Q: The target is a DUF2742 domain-containing protein from Streptomyces.

Target sequence: MASVAPSGVTPGDITGLWASNQVTSLLDGVDGTVPEYGSLEWVQLPPGDPRKVAAVIAAAEEFRRYVLEETWMDELHRRDPEAWHAELAANSYAPQNGTGT

Starting minibinder sequence: SMSIRQLIRIAIQLAKALEELVRDMPPGSPLLDAIEDIVDQLMDSVIQIEEAIPDEEGPEEKEILREVYEELSDLLEEVRRRRRN

Modelled complex:
Amino acid sequence: MASVAPSGVTPGDITGLWASNQVTSLLDGVDGTVPEYGSLEWVQLPPGDPRKVAAVIAAAEEFRRYVLEETWMDELHRRDPEAWHAELAANSYAPQNGTGT
Amino acid sequence: SMSIRQLIRIAIQLAKALEELVRDMPPGSPLLDAIEDIVDQLMDSVIQIEEAIPDEEGPEEKEILREVYEELSDLLEEVRRRRRN
């Protein structure tokens, strides 16, 4: 659960909004649930069903967010070490450690 | 928290799913527009993972990611060709 002042973690929110708009457009505004990608319900959808594509869009957007969350500090460190230090000082999320303790 | 190997597995699964959707898609389907955008975004994510792995720590993982990238690139070309028809 995010903290009390959670605000969107990040760059994912911008791209997440875009992916959300794609799913909404595919379903023509119907506020329905899409089946989880890989579920039995998803497998049984016919190939031309927009919900089948929408489920893959949702899975791909979730994947993109995980990739950003796991890699963005590393990429910032490589691209711009000065900005990396500033981000750590400004309250960035700490990188995950391996086993930590 | 999701490991790099789990991310690679998901990338492979998504690439396969997109390939199957494209092969089964009716000609001229408007869904191809959305699929083109997903493939392009997935290629960016695959590059981000590959660049995050140090050469000395995961050379096999980096090679797998390069292969996935090439498969997605081929798929993107196929989607573009289908949209022109």

A: The structures and effects described here come from a structural model and, though plausible, are unverified by experiment.

Q: What does L21->E do in the binder's first helix?

A: Predicted binding is much weaker. The leucine rests against target K52, V53 and V56, whereas the variant has no reliable placement. Burying a charge beside those valines is probably costly, even with a lysine nearby.

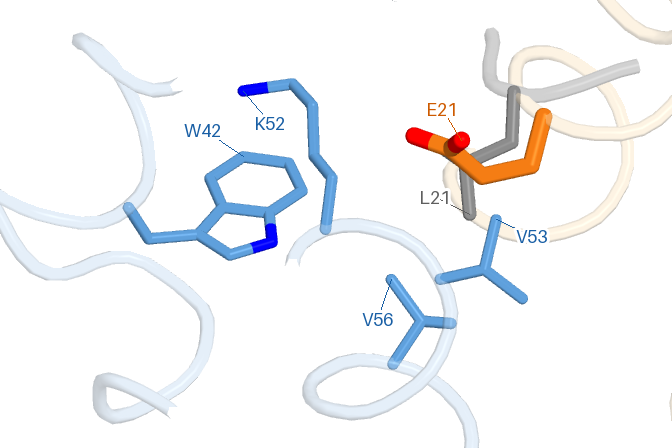
L21->E near target K52, V53 and V56, with the old side chain gray, the new one orange and target residues blue. In every panel, a dashed line is a polar contact in that particular model; the text follows the consensus of the predictions, so the two can differ.

Q: What about Q13->F in the first helix with A34->P in the second?

A: The pair is predicted to diminish binding. F13 keeps the backbone hydrogen bond to target Y37 and adds contact with Y37 and G38. P34, like the alanine, only grazes the target, while binder L31 loses target L26. Proline may distort the helix, but the two effects are not separated.

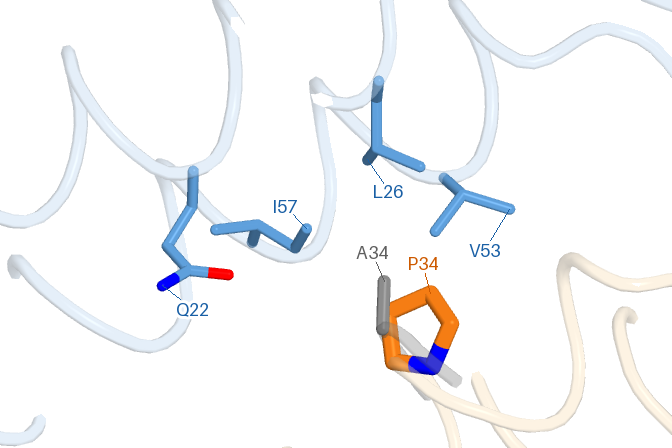
A34->P beside target Q22, L26, V53 and I57.

Q: How does L31->W fare, early in the second helix?

A: It is predicted to be harmful. Leucine touches target L26, P50 and V53, and tryptophan extends that to L27, A54 and I57. Elsewhere, some contacts form, but binder L7, L21 and D24 lose target E70, K52 and P47, respectively. Those losses may offset the better local fit.

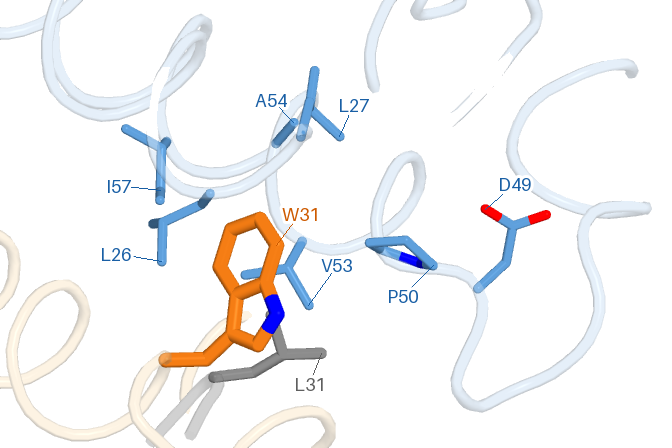
L31->W among target L26, L27, P50, V53, A54 and I57.

Q: And A11->M in the first helix with E51->Y in the second?

A: The modelled interaction gets far weaker, with no dependable arrangement of the complex. Binder A11 sits against target F63, where methionine may be too large. Replacing E51 removes a like charge near target E75, but any benefit is hidden in the combined result.

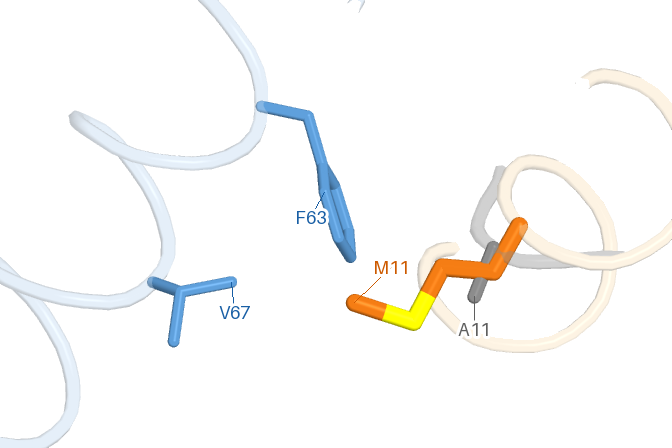
A11->M near target F63 and V67, with the variant laid onto the earlier design's pose.

Q: What happens with Q13->F alone?

A: It is predicted to be very damaging. The template has a backbone hydrogen bond from this position to target Y37, but the variant cannot be placed with confidence. The contacts do not explain why it fares worse alone than with A34->P.

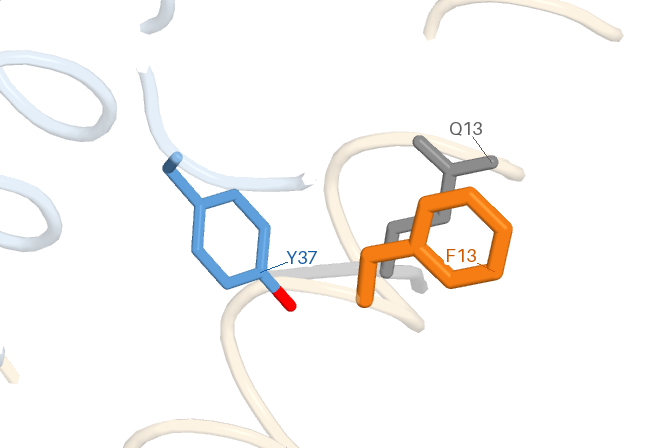
Q13->F beside target Y37.

Q: What does L18->W do in the first helix?

A: Predicted binding is far weaker. Leucine leans on target V56, and with tryptophan no convincing complex emerges. The broad double ring may not fit the space between the proteins.

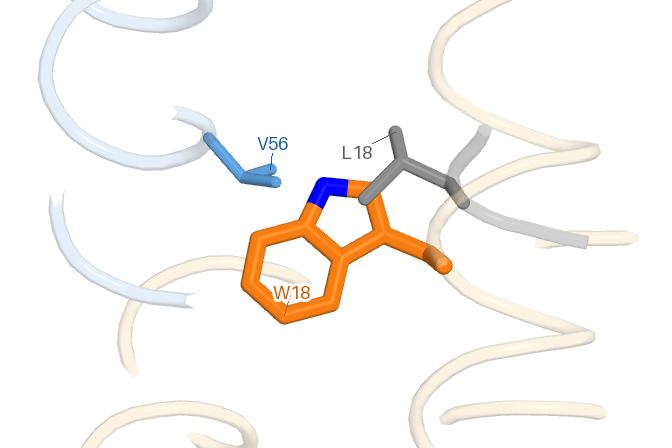
L18->W beside target V56.

Q: How about S1->L at the binder's tip with I38->V in the second helix?

A: The modelled interaction gets weaker. Position 1 only skims target E70 with either residue, while V38 keeps isoleucine's contact with target I57 and adds W18. These contacts offer no clear reason for the decline.

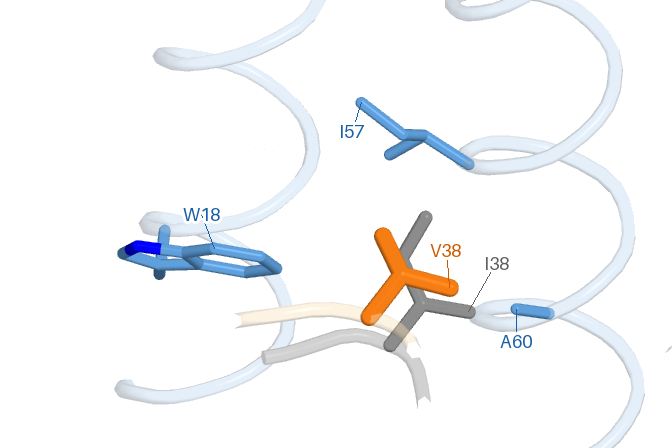
I38->V near target W18, I57 and A60.

Q: What about L14->F and L21->G, both in the first helix?

A: Together they are predicted to diminish binding sharply, and the binder's position becomes uncertain. L14 nestles against target A59, A60 and F63, where a ring may crowd it. Glycine removes the side chain covering target V53 and V56 and tends to loosen helices. Either could be responsible.

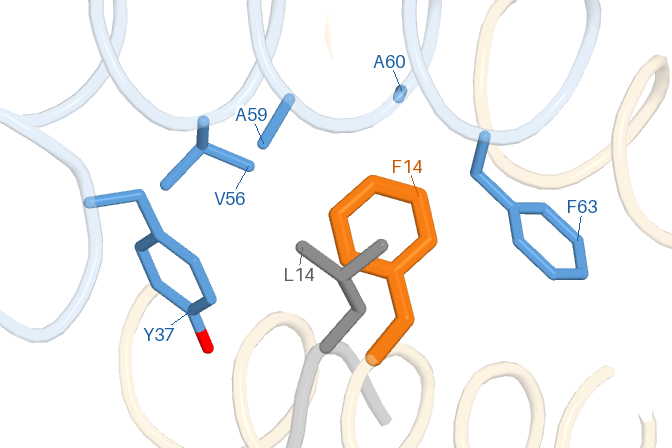
L14->F among target Y37, V56, A59, A60 and F63.

Q: And Q13->R with I49->Y, late in the second helix?

A: This variant is predicted to be highly damaging and has no trustworthy bound structure. In the template, Q13 bonds through the backbone to target Y37, and I49 lies against target F63 and V67. Tyrosine may be too bulky for that hydrophobic patch, though arginine could also contribute.

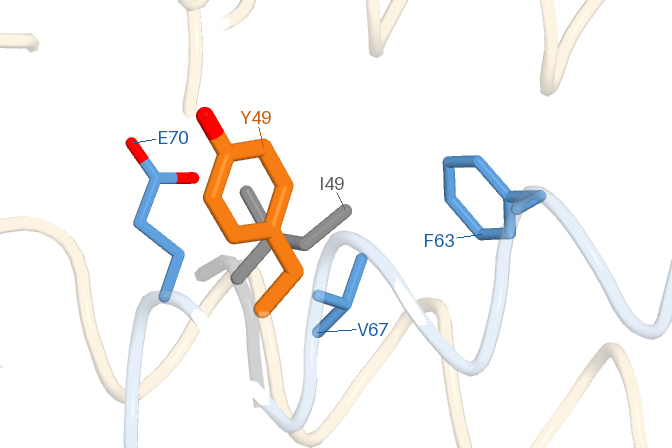
I49->Y near target F63, V67 and E70.

Q: What comes of combining L18->F with L31->W?

A: The combination is predicted to boost binding, and it becomes the template. F18 reaches beyond leucine's partner, target V56, to I57 and A60. W31 again spreads over target L26, L27, P50, V53, A54 and I57. The binder shifts, gaining a backbone hydrogen bond from M2 to target Y66 and losing the one from Q13 to target Y37.

Since L31->W alone is predicted to be harmful, F18 makes the difference in this setting, although it is never tried alone. Its single ring may fill space that leucine leaves empty and tryptophan overfills.

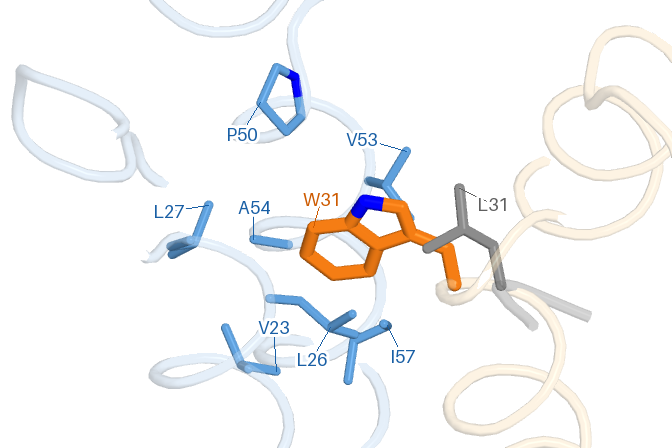
L31->W among target V23, L26, L27, P50, V53, A54 and I57.

Q: What does Q41->E do in the new template's second helix?

A: It is predicted to be tolerated, with no clear gain, so the template stays. Glutamine touches and hydrogen-bonds to target R64, while glutamate keeps only the touch. No salt bridge appears, despite the opposite charges.

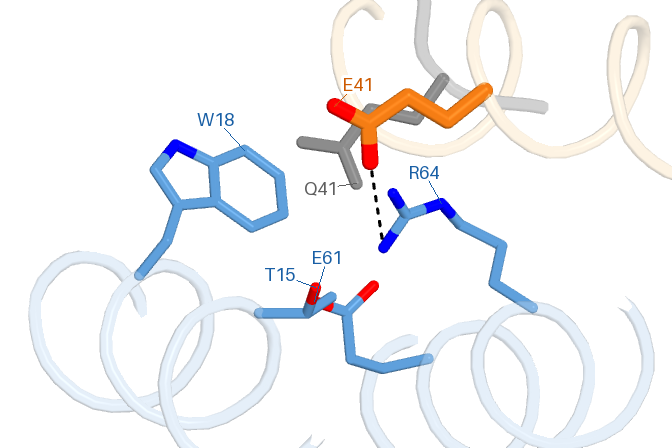
Q41->E near target T15, W18, E61 and R64.

Q: How about S1->K with M25->L, in the loop after the first helix?

A: Predicted binding is about the same, and neither is kept. Position 1 remains at the fringe, near target Y66. L25 has less contact with target V53 than methionine does, but binder I35 now reaches that valine, perhaps compensating.

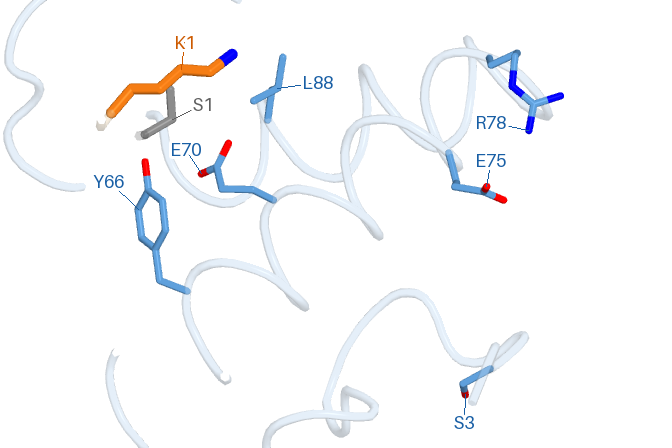
S1->K near target Y66, E70 and E75.

Q: And Q13->G?

A: It is predicted to be harmless, but brings no improvement and is not adopted. In this template the glutamine only brushes target Y37, and glycine restores the backbone hydrogen bond. Such a bond needs no side chain, and glutamine's appears to contribute little here.

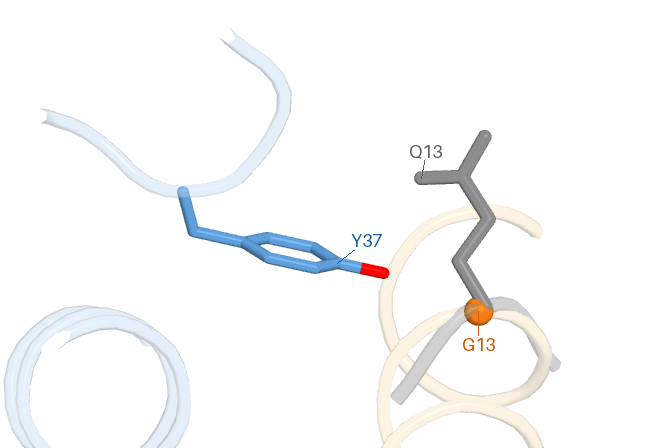
Q13->G beside target Y37.

Q: What about L7->V and I10->V, early in the first helix?

A: The modelled interaction gets weaker. Both valines still touch target F63, but position 7 loses target Y66 and W72. The binder shifts, and its Q41 loses the hydrogen bond to target R64. Shorter side chains may fill this region less well, though neither mutation is isolated.

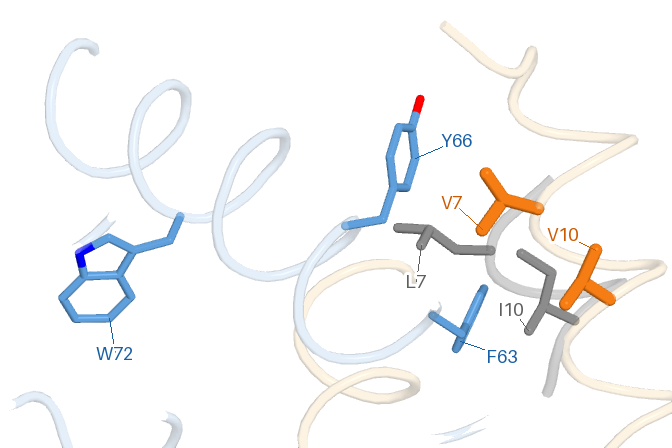
L7->V and I10->V near target F63, Y66 and W72.

Q: How does I4->V fare, near the start of that helix?

A: Predicted binding is essentially unchanged, and the template stands. Isoleucine touches target W72 and L76, while valine keeps only W72. The L76 contact therefore seems dispensable.

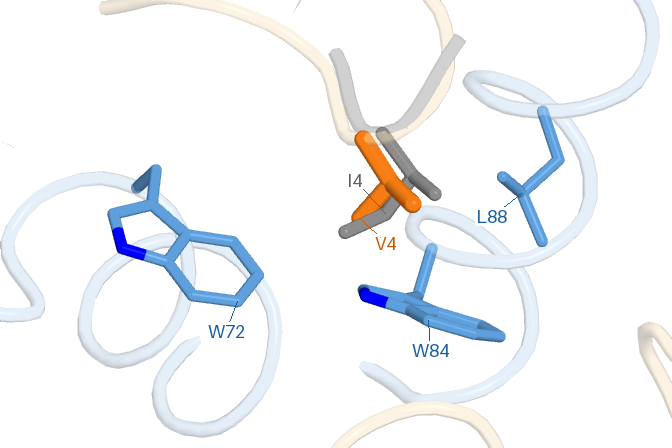
I4->V near target W72, W84 and L88, with the old binder laid onto the new pose.

Q: What does W31->Y do?

A: It is predicted to diminish binding. Tyrosine holds target L26 and P50 but gives up L27, V53, A54 and I57. Binder M25 and P30 also lose target V53 and L26, respectively. The smaller, more polar ring seems to cover this hydrophobic pocket less well.

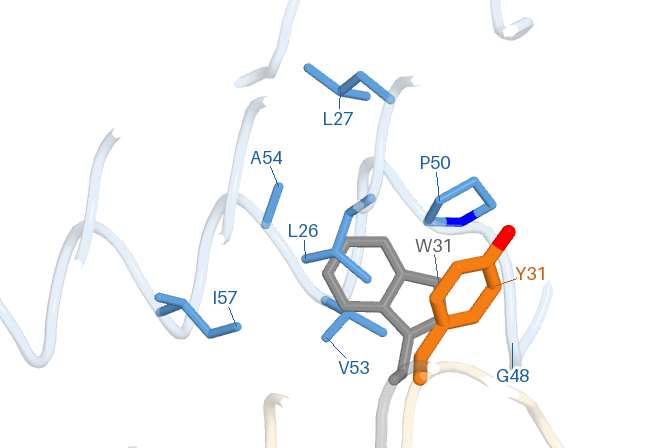
W31->Y among target L26, L27, P50, V53, A54 and I57.

Q: And W31->L with D37->Q, both in the second helix?

A: Predicted binding is much weaker. L31 reaches only target L26 and G48, leaving most of tryptophan's pocket. Q37 stays against target W18 but lacks aspartate's hydrogen bond to target Q22. The emptied pocket is a likely cause, although both changes may matter.

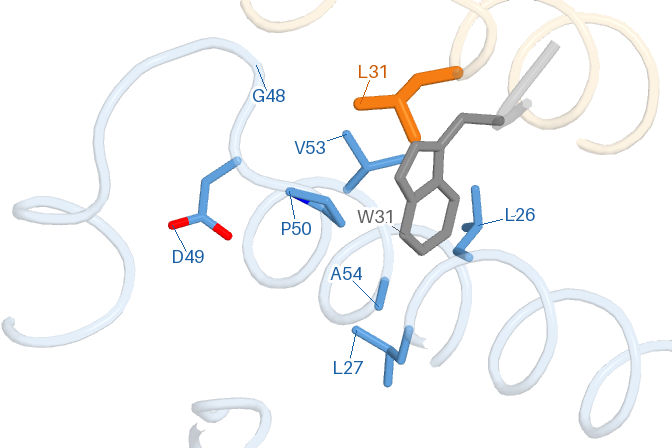
W31->L among target L26, L27, G48, P50, V53 and A54.

Q: What about W31->I?

A: That is predicted to be very harmful. Of tryptophan's partners, isoleucine retains only target L26. The binder shifts, and its F18 loses target I57. Hydrophobicity alone appears insufficient: with F18 present, position 31 seems to need tryptophan's breadth.

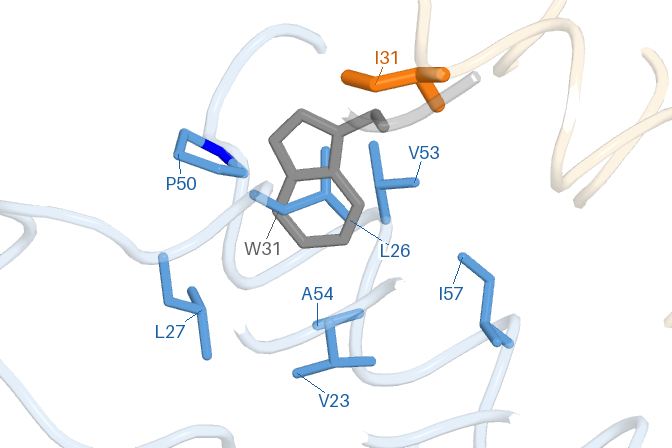
W31->I among target V23, L26, L27, P50, V53, A54 and I57.

Q: What does L7->K do?

A: It is predicted to be advantageous and is carried into the template. Leucine touches target F63, Y66 and W72. Lysine keeps F63, gives up the other rings and forms a salt bridge with target E70. Its long carbon chain can lie along a ring while its charged tip reaches an acid. That may explain why it helps, whereas the variant with V7 loses the same rings without gaining a bridge.

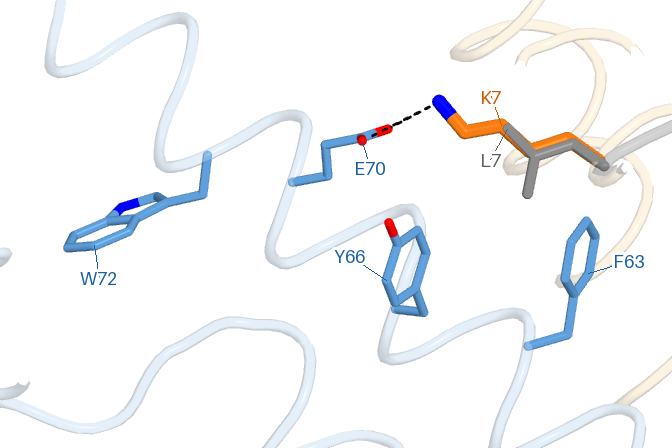
L7->K near target F63, Y66, E70 and W72.

Q: Which design is best overall?

A: The one carrying L7->K, L18->F and L31->W, whose predicted binding is much stronger than the starting design's, with a confidently modelled interface.

Final sequence: SMSIRQKIRIAIQLAKAFEELVRDMPPGSPWLDAIEDIVDQLMDSVIQIEEAIPDEEGPEEKEILREVYEELSDLLEEVRRRRRN

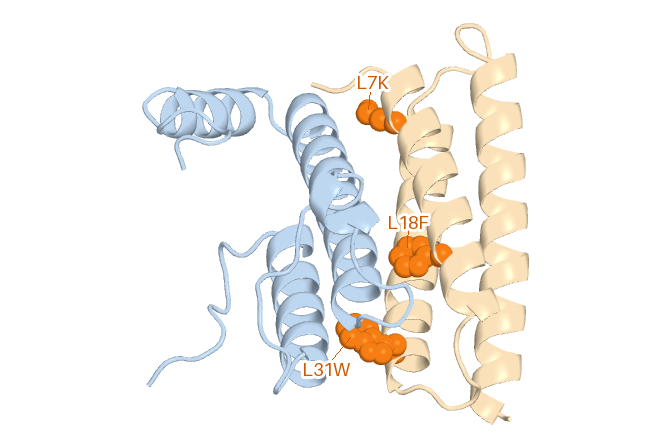
The final complex, with the target pale blue, the binder pale orange and side chains that differ from the start as orange spheres.

Q: What does this target want from a binder?

A: The predictions favor a closely fitted hydrophobic face with charge at its edge. Binder W31 fills the pocket formed by target L26, L27, P50, V53, A54 and I57, while binder F18 covers target V56, I57 and A60. They are best kept together, since W31 is predicted to help only in F18's company.

Binder L21 supplies a nonpolar side chain for target V53 and V56. Binder I10, A11, L14, L42 and I49 gather around target F63, and the predictions favor keeping these small or medium aliphatic residues, though the evidence is limited to contacts and paired mutations. At binder position 7, they favor lysine, which both touches target F63 and pairs with target E70. Binder positions 1, 4, 13, 25 and 41 accept certain substitutions with little predicted effect.

The predictions argue against glutamate at binder position 21, tryptophan at 18, phenylalanine at 13, and smaller side chains at 31 once F18 is present. Paired mutations also suggest caution with extra bulk at 11, 14 and 49, glycine at 21 and proline at 34.